# Tuning a nanobody against an actinomycete permease

The starting design is a nanobody (VHH) that sits across strands and neighbouring loops of its target, a permease from Actinomycetes.

Target sequence, possibly a single domain: MNVTFCDRFSFDADSVHYAVELRAPALNARVDEVVAWIWDSDLTTFLEELAAEYRGWDGERIWQTNDRDLTLSAVFRSGGHVGLTWSLRPWPQAVGGWGASVTTWLEAGEQMTSLAADVRHFLTGEQP

Starting binder: QVQLQESGGGLVQAGGSLRLSCTTSGFTDSILAVSWFRQAPGEEREFVGAIFWLNGKIYYADSVKGRFTISRDNAKNTFYLQMNSLKTEDTAVYYCAAHAYDYERGRKKKYWGQGTQVTVSS

A model of the two together, with the target as the first chain:
Amino acid sequence: MNVTFCDRFSFDADSVHYAVELRAPALNARVDEVVAWIWDSDLTTFLEELAAEYRGWDGERIWQTNDRDLTLSAVFRSGGHVGLTWSLRPWPQAVGGWGASVTTWLEAGEQMTSLAADVRHFLTGEQP
Amino acid sequence: QVQLQESGGGLVQAGGSLRLSCTTSGFTDSILAVSWFRQAPGEEREFVGAIFWLNGKIYYADSVKGRFTISRDNAKNTFYLQMNSLKTEDTAVYYCAAHAYDYERGRKKKYWGQGTQVTVSS
Repeated sequence: MNVTFCDRFSFDADSVHYAVELRAPALNARVDEVVAWIWDSDLTTFLEELAAEYRGWDGERIWQTNDRDLTLSAVFRSGGHVGLTWSLRPWPQAVGGWGASVTTWLEAGEQMTSLAADVRHFLTGEQP
Repeated sequence: QVQLQESGGGLVQAGGSLRLSCTTSGFTDSILAVSWFRQAPGEEREFVGAIFWLNGKIYYADSVKGRFTISRDNAKNTFYLQMNSLKTEDTAVYYCAAHAYDYERGRKKKYWGQGTQVTVSS
């Protein structure tokens, strides 16, 4: 199971555009143009906050792009594992009403911290 | 398609205030965000602030934070930039822009107004 962020670009000073791919057995889904505002690190902040909660949380934590074409859901299981469900959906009024989801499992702590750092570096264009 | 028209520009003394309006028309339910930009002569276009349509979040450039306020009036399809404590450095053509879904092409697009001049005299 694989989630890939790629093809980052900016037209203007206010947004970063990128592609997201989900890959799993018999599944390959892609949204070519997810938008993040470059001074708004909402996804990065969301992941950093989850990484800091290495002892766990109750229920489901959800983050979604403003365009609602990328959603991330996070659950914590006993034994220190975080289930991340990545969901792609074209903008609701776009041609075709498909959706696809992939769940990845990470260890709380170091793996979650590493993911948060990788996403921050991708969205800001900085190297670690 | 989304069309944008700015109004409210003019000449004002430093320390004064001015309110810009951006009226949107067309397929306004496709709008995802509205932004204000400005461009002084010989410079690149500079981000001023933005409002997200669905969640109402507002962002400002550091150079205007605390002095400028963005708001919207959904009933009139109008977005505002209230500019207070104006400085000569704020002199520029001010543009509104909409980031919106282009249903005909199945992709996102940025639409620009024609601009309105703001001149701040010392």

All structures and binding outcomes here are computed, not measured. Residues are numbered sequentially along each chain, without an antibody scheme, and changes always refer to the binder.

Binder Ala33, Phe52 and His99 surround target Trp37, binder Phe47 and Tyr59 meet target Trp39, and binder Leu32, Tyr101 and Tyr103 gather around target Trp91. In CDR3, binder Lys108 and Lys110 pair with target aspartates.

## 1. p.His99Tyr + p.Tyr101Leu

In CDR3, His99 rests on target Trp37 and Tyr101 on target Trp91. In which direction do these changes push binding?

Nowhere; predicted binding stays put, and the start remains the running best. Tyr99 keeps its contact and adds hydrogen bonds to target Ser15 and His17, while Leu101 still meets target Trp91. The extra bonds bring no evident gain.

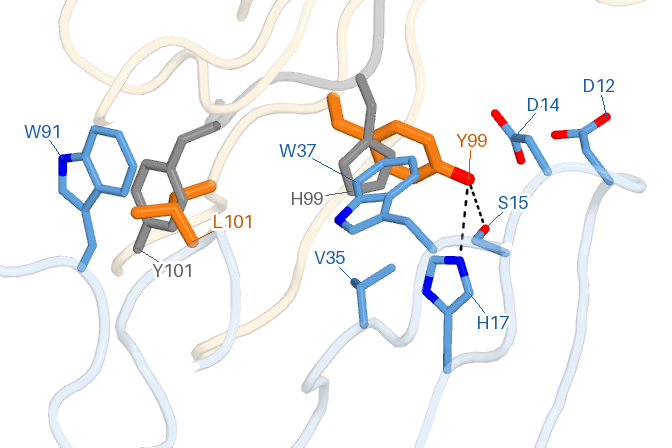
The changes p.His99Tyr + p.Tyr101Leu, with old side chains gray, new ones orange, and target residues including Ser15, His17, Trp37 and Trp91 blue. Dashes in these pictures mark polar contacts in a single prediction; the text goes by what most predictions agree on, which may be fewer bonds.

## 2. p.Arg107Ala + p.Lys108Ala

Binder Arg107 grazes target Phe11 and Glu33. Its neighbour Lys108 forms salt bridges with target Asp67 and Asp69, touches Val35 and hydrogen-bonds to the Glu33 backbone. Could two alanines give a tighter hold?

No, the predicted hold is far looser, and the variant cannot be placed reliably. Losing the lysine's charge pairing is the likeliest cause, though both residues change together.

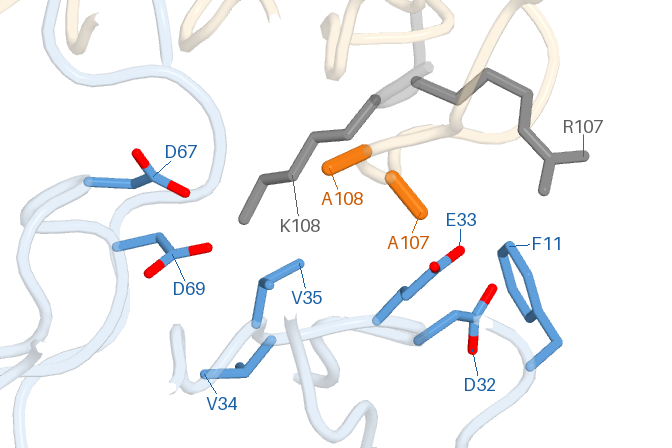
The changes p.Arg107Ala + p.Lys108Ala near target Phe11, Glu33, Asp67 and Asp69.

## 3. p.Leu54Thr + p.Tyr59Ile

In CDR2, Leu54 leans on target Arg68, while Tyr59 touches target Trp39 and hydrogen-bonds to Asp40. Does this pair make a better binder?

No, it is predicted to be about the same. Thr54 forms backbone-mediated hydrogen bonds with target Asn66 and Arg68, and Ile59 keeps only target Trp39. Gains and losses may cancel.

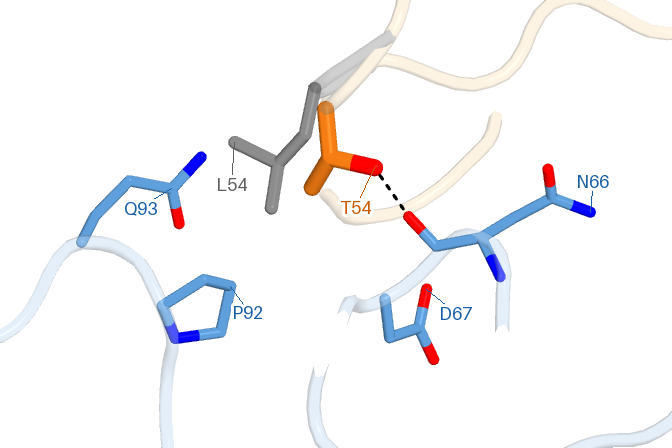
The change p.Leu54Thr near target Asn66 and Asp67, with the old binder overlaid on the new pose.

## 4. p.Phe52Ile + p.His99Ile

Both original rings lie against target Trp37, and binder Phe52 also reaches target Asn66. With isoleucines there, would you call the binder stronger or weaker?

Neither; computed binding is comparable. The isoleucines keep those partners, although binder Lys108 loses its packing against target Asp67. Covering this tryptophan apparently needs no aromatic ring.

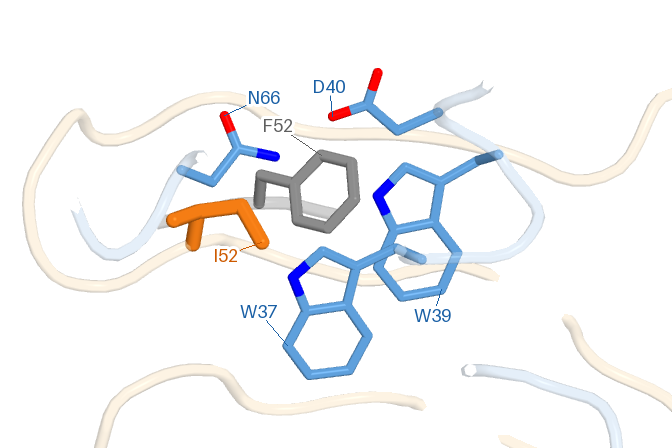
The change p.Phe52Ile beside target Trp37, Trp39 and Asn66.

## 5. p.Ile58Thr + p.His99Tyr

Binder Ile58, in CDR2, has no lasting target contact, and His99 meets target Trp37. Which way does this pair push binding?

Neither way, by prediction. Thr58 stays uninvolved, while Tyr99 spreads over target His17, Val35 and Trp37 and hydrogen-bonds to Glu33. Again, a broader footprint here seems to buy little.

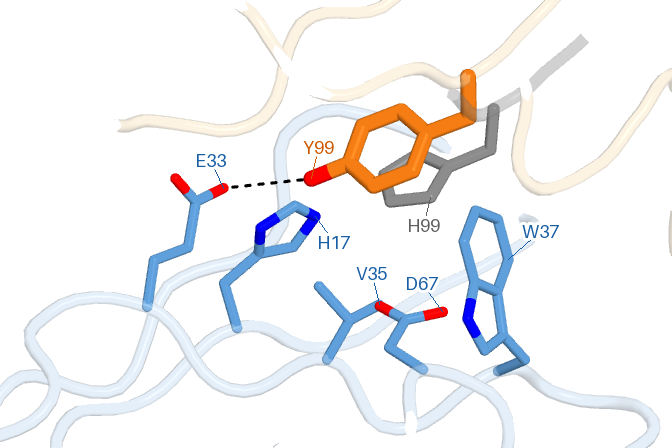
The change p.His99Tyr among target His17, Glu33, Val35 and Trp37.

## 6. p.Leu54Asp + p.His99Gln

Binder Leu54 touches target Arg68, and His99 touches target Trp37. Could these polar replacements tighten the hold?

No, the modelled hold stays similar. Asp54 forms a salt bridge with target Arg68 and Gln99 retains target Trp37, but binder Leu32 leaves target Asp67. The bridge may only repay the cost of stripping water from its charges.

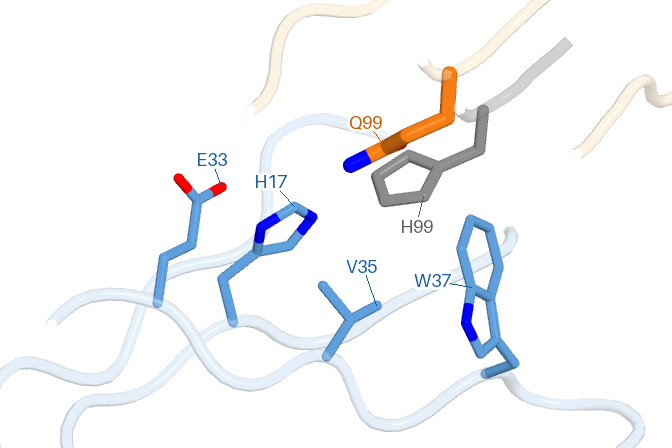
The change p.His99Gln near target Val35 and Trp37.

## 7. p.Asp29Phe + p.Arg107His

Asp29 in CDR1 skims target Trp91 and Gln93, as binder Arg107 does target Phe11 and Glu33. Do these changes make a better binder?

No, the prediction is much the same. Neither new residue holds a target contact, suggesting that both are peripheral and pointing further to binder Lys108 as the loss in variant 2.

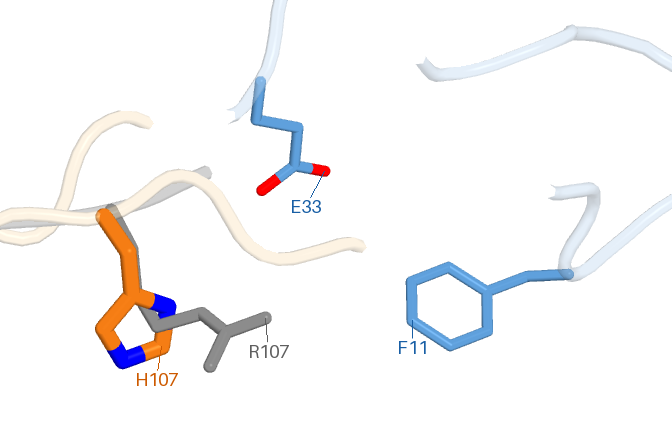
The change p.Arg107His with target Phe11 and Glu33.

## 8. p.His99Phe + p.Tyr103Leu

In CDR3, His99 lies on target Trp37 and Tyr103 on target Trp91. Would you call this variant stronger or weaker?

Neither; expected binding is comparable. Phe99 covers target His17, Val35 and Trp37, and binder Lys108 loses packing against target Asp67. Leu103 still meets target Trp91, so a nonpolar surface may suffice there.

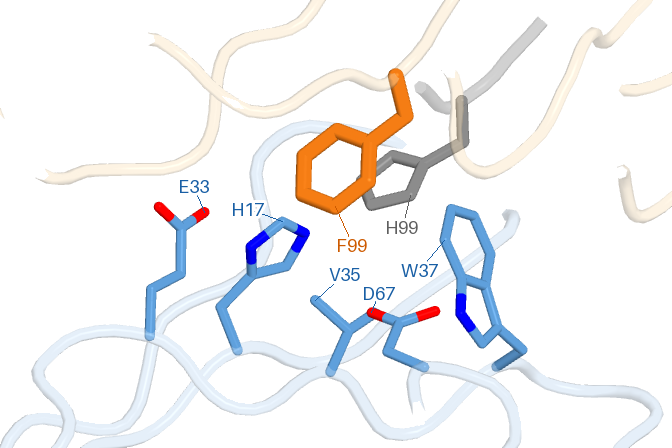
The change p.His99Phe beside target His17, Val35 and Trp37.

## 9. p.Asp29Ser + p.Tyr59Val

Binder Asp29 brushes target Trp91 and Gln93, while Tyr59 engages target Trp39 and Asp40. In which direction do smaller residues push binding?

Nowhere, in the computation. Ser29 grazes target Gln93, and Val59 keeps target Trp39. As in variant 3, the hydrogen bond to target Asp40 looks dispensable.

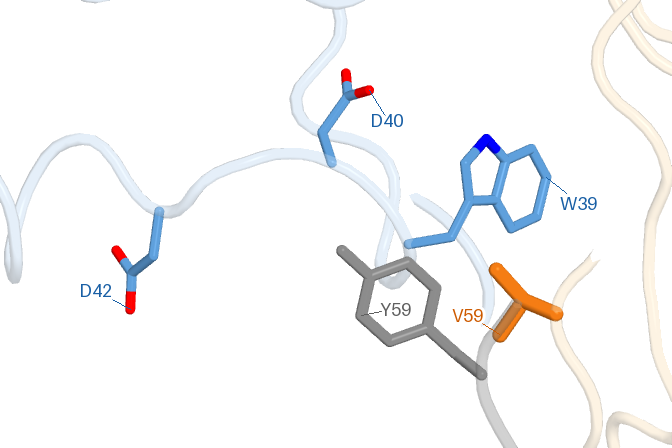
The change p.Tyr59Val near target Trp39 and Asp40.

## 10. p.Leu32Val + p.Ser35Pro

In CDR1, Leu32 touches target Asp67 and Trp91, while Ser35 has no regular partner. Could this pair give a tighter hold?

No, the predicted hold stays similar. Val32 falls out of contact, Pro35 meets target Trp39, and binder His99 gains a hydrogen bond to target Asp14, perhaps an even trade.

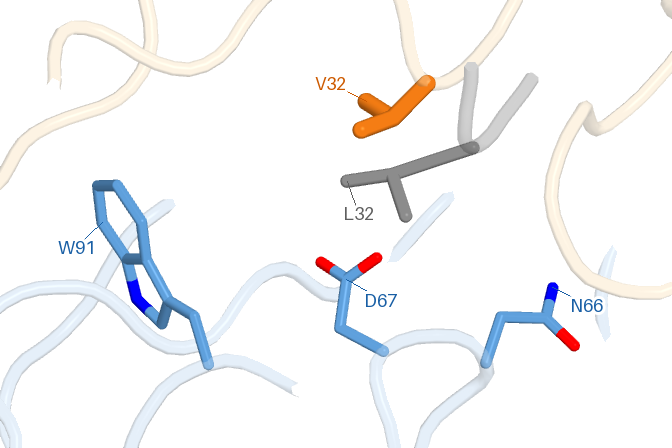
The change p.Leu32Val with target Asn66, Asp67 and Trp91.

## 11. p.Ser35Thr + p.Leu54Val

Binder Ser35 lacks a consistent contact, and Leu54 rests against target Arg68. Do these changes improve the binder?

No, modelled binding hardly differs. Thr35 just reaches target Asp14, and Val54 disengages, suggesting that the leucine contributes little in this setting.

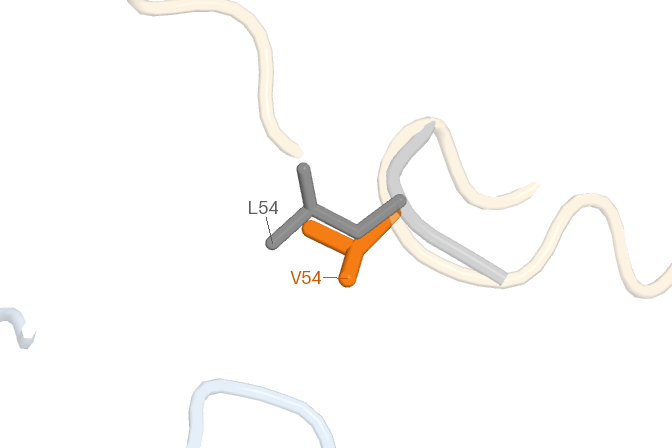
The change p.Leu54Val, with the old binder overlaid on the new pose and no target residue near enough to draw.

## 12. p.Leu54Ile + p.Lys57Pro

In CDR2, Leu54 meets target Arg68, while Lys57 has no stable partner. Would the result be a stronger or weaker binder?

Neither; it is predicted to match the start, which is still the running best. Ile54 skims target Gln93 and Pro57 skims target Asn66, probably too lightly to matter.

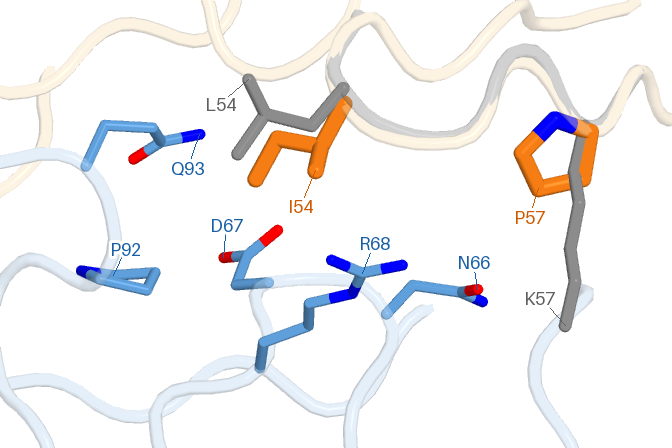
The changes p.Leu54Ile + p.Lys57Pro near target Asn66, Arg68 and Gln93, with the old binder overlaid on the new pose.

## 13. p.Phe52His + p.Arg107Lys

Binder Phe52 lies against target Trp37 and Asn66, and Arg107 brushes target Phe11 and Glu33. In which direction does this pair push binding?

Upward, by prediction, and the variant becomes the running best. His52 keeps both partners, adds target Trp39 and hydrogen-bonds to Asp67, while Lys107 only grazes target Glu33. Binder Ala33, Phe37 and Tyr59 gain target Trp39, Asp12 and Ile38 respectively, though binder Lys108 loses packing against target Asp67. Histidine offers a flat ring with polar nitrogens, plausibly suiting this aromatic and acidic patch, but its effect is not isolated.

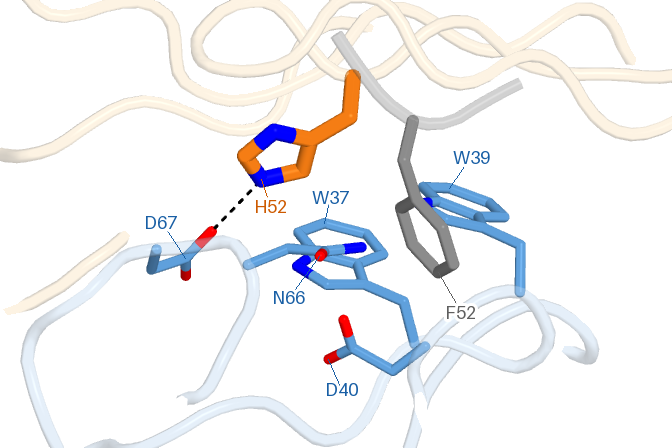
The change p.Phe52His among target Trp37, Trp39, Asn66 and Asp67.

## 14. p.His99Phe + p.Lys108Asn

Binder His99 touches target Trp37, while Lys108 engages target Glu33 and Val35 and bridges to Asp67 and Asp69. Could these changes tighten the hold?

No, the predicted hold is looser than the running best's, and no dependable pose emerges. Phe99 is tolerated in variant 8, so suspicion falls on Asn108, which is short and uncharged and cannot replace the salt bridges.

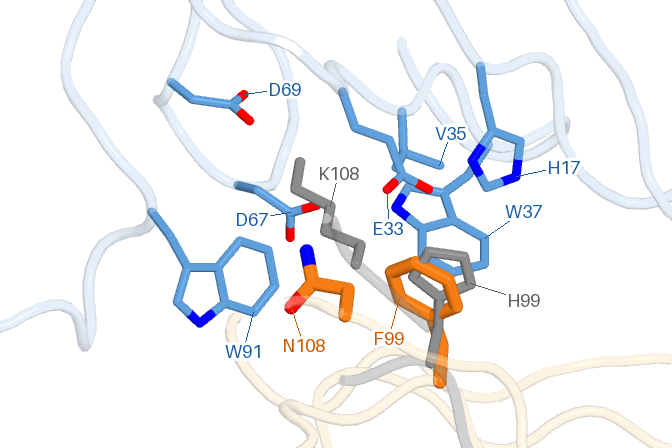
The changes p.His99Phe + p.Lys108Asn near target Glu33, Trp37, Asp67 and Asp69.

## 15. p.Ser35Tyr + p.Lys110His

In the running best, Ser35 hydrogen-bonds to target Asp14, and Lys110 forms salt bridges with target Asp12 and Asp14. Does this pair make a better binder?

No, a far worse one by prediction, with its placement uncertain. Mostly neutral histidine probably serves the aspartates poorly, and tyrosine may crowd the interface; either could be responsible.

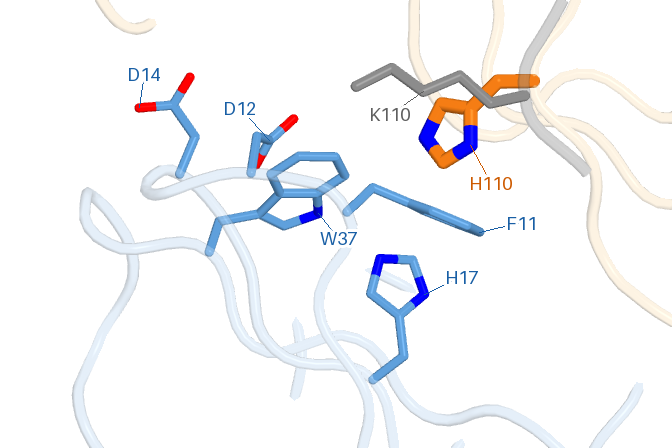
The change p.Lys110His beside target Asp12 and Asp14.

## 16. p.His99Thr + p.Asp102Ser

In CDR3, His99 rests on target Trp37, and Asp102 has no persistent contact. Would you call this variant stronger or weaker?

Stronger, as computed, and both changes join the running best. Thr99 keeps target Trp37, Ser102 brushes target Trp91, and binder Arg105 gains packing, a salt bridge and a backbone hydrogen bond with target Asp32. Removing a negative charge near an acidic surface may help, or the loop may settle differently; the two changes cannot be separated.

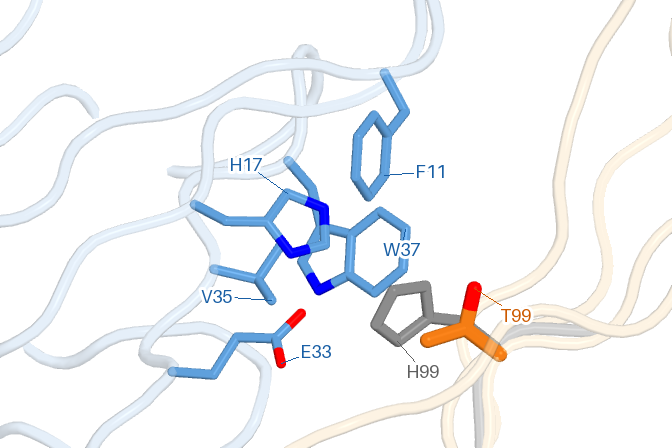
The change p.His99Thr near target His17, Val35 and Trp37.

## 17. p.Leu32Tyr + p.Trp53Arg

Binder Leu32 now only grazes target Asp67, and Trp53 in CDR2 holds no contact. Which way do these changes push binding?

Predicted binding goes upward, and both are carried forward. Tyr32 lies against target Asp67 and Trp91, while Arg53 stays unengaged. Binder Leu54 gains a backbone hydrogen bond with target Arg68, and binder Tyr103 a hydrogen bond to target Trp91, although binder Arg105 releases target Asp32. Tyrosine's reach is a plausible reason, but arginine's charge could also help from a distance.

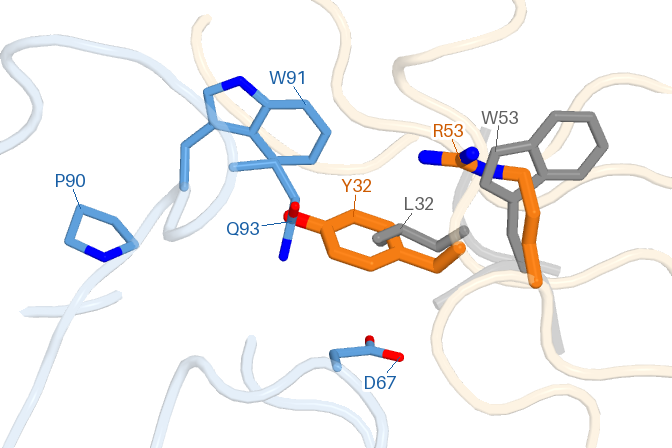
The changes p.Leu32Tyr + p.Trp53Arg with target Asp67, Pro90 and Trp91.

## 18. p.Ala33Pro + p.Leu54Ile

Ala33 in CDR1 nestles against target Trp37 and Trp39. Binder Leu54 touches target Asp67 and Arg68, with a backbone hydrogen bond to the latter. Could this pair give a tighter hold?

No, the predicted hold is far looser. Pro33 keeps both tryptophans, but Ile54 disengages, binder Tyr32 loses target Trp91, and binder His52 loses target Trp37 and its bond to Asp67. Binder Ile31 does gain a backbone hydrogen bond with target Asn66. Since variant 12 tolerates Ile54, proline may be distorting CDR1, though position 54 could matter more by now.

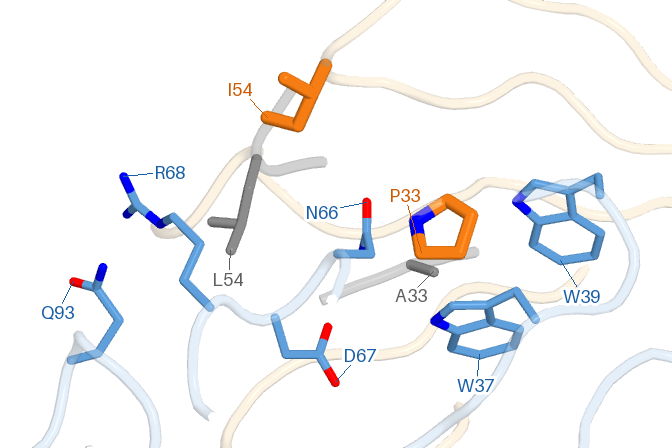
The changes p.Ala33Pro + p.Leu54Ile near target Trp37, Trp39, Asp67 and Arg68.

## What this target wants

The overall best is variant 17, carrying p.Leu32Tyr + p.Phe52His + p.Trp53Arg + p.His99Thr + p.Asp102Ser + p.Arg107Lys. It is predicted to bind far better than the start, with moderate confidence in its interface.

Final binder: QVQLQESGGGLVQAGGSLRLSCTTSGFTDSIYAVSWFRQAPGEEREFVGAIHRLNGKIYYADSVKGRFTISRDNAKNTFYLQMNSLKTEDTAVYYCAATAYSYERGKKKKYWGQGTQVTVSS

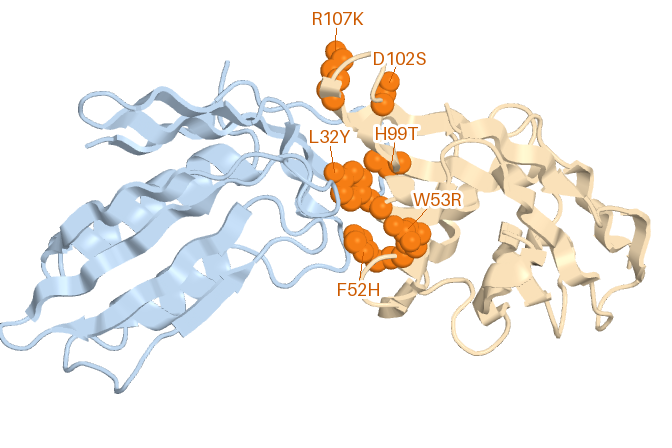
The final complex, with the target pale blue, the binder pale orange and side chains that differ from the start as orange spheres.

The predictions favor long, positive side chains at two acidic patches: binder Lys108 at target Asp67 and Asp69, and binder Lys110 at target Asp12 and Asp14. Around target Trp37 and Trp39 they favor a binder with small Ala33, a hydrogen-bonding ring at 52 and compact Thr99. Binder tyrosines 32, 101 and 103 enclose target Trp91, though leucine appears tolerated at 101 and 103.

Binder positions 29, 59 and 107 look permissive, and larger rings at 99 show no predicted benefit. Because changes come in pairs, single-residue lessons remain inferences, but the predictions argue against replacing Lys108 or Lys110, adding great bulk at 35, or combining proline at 33 with isoleucine at 54.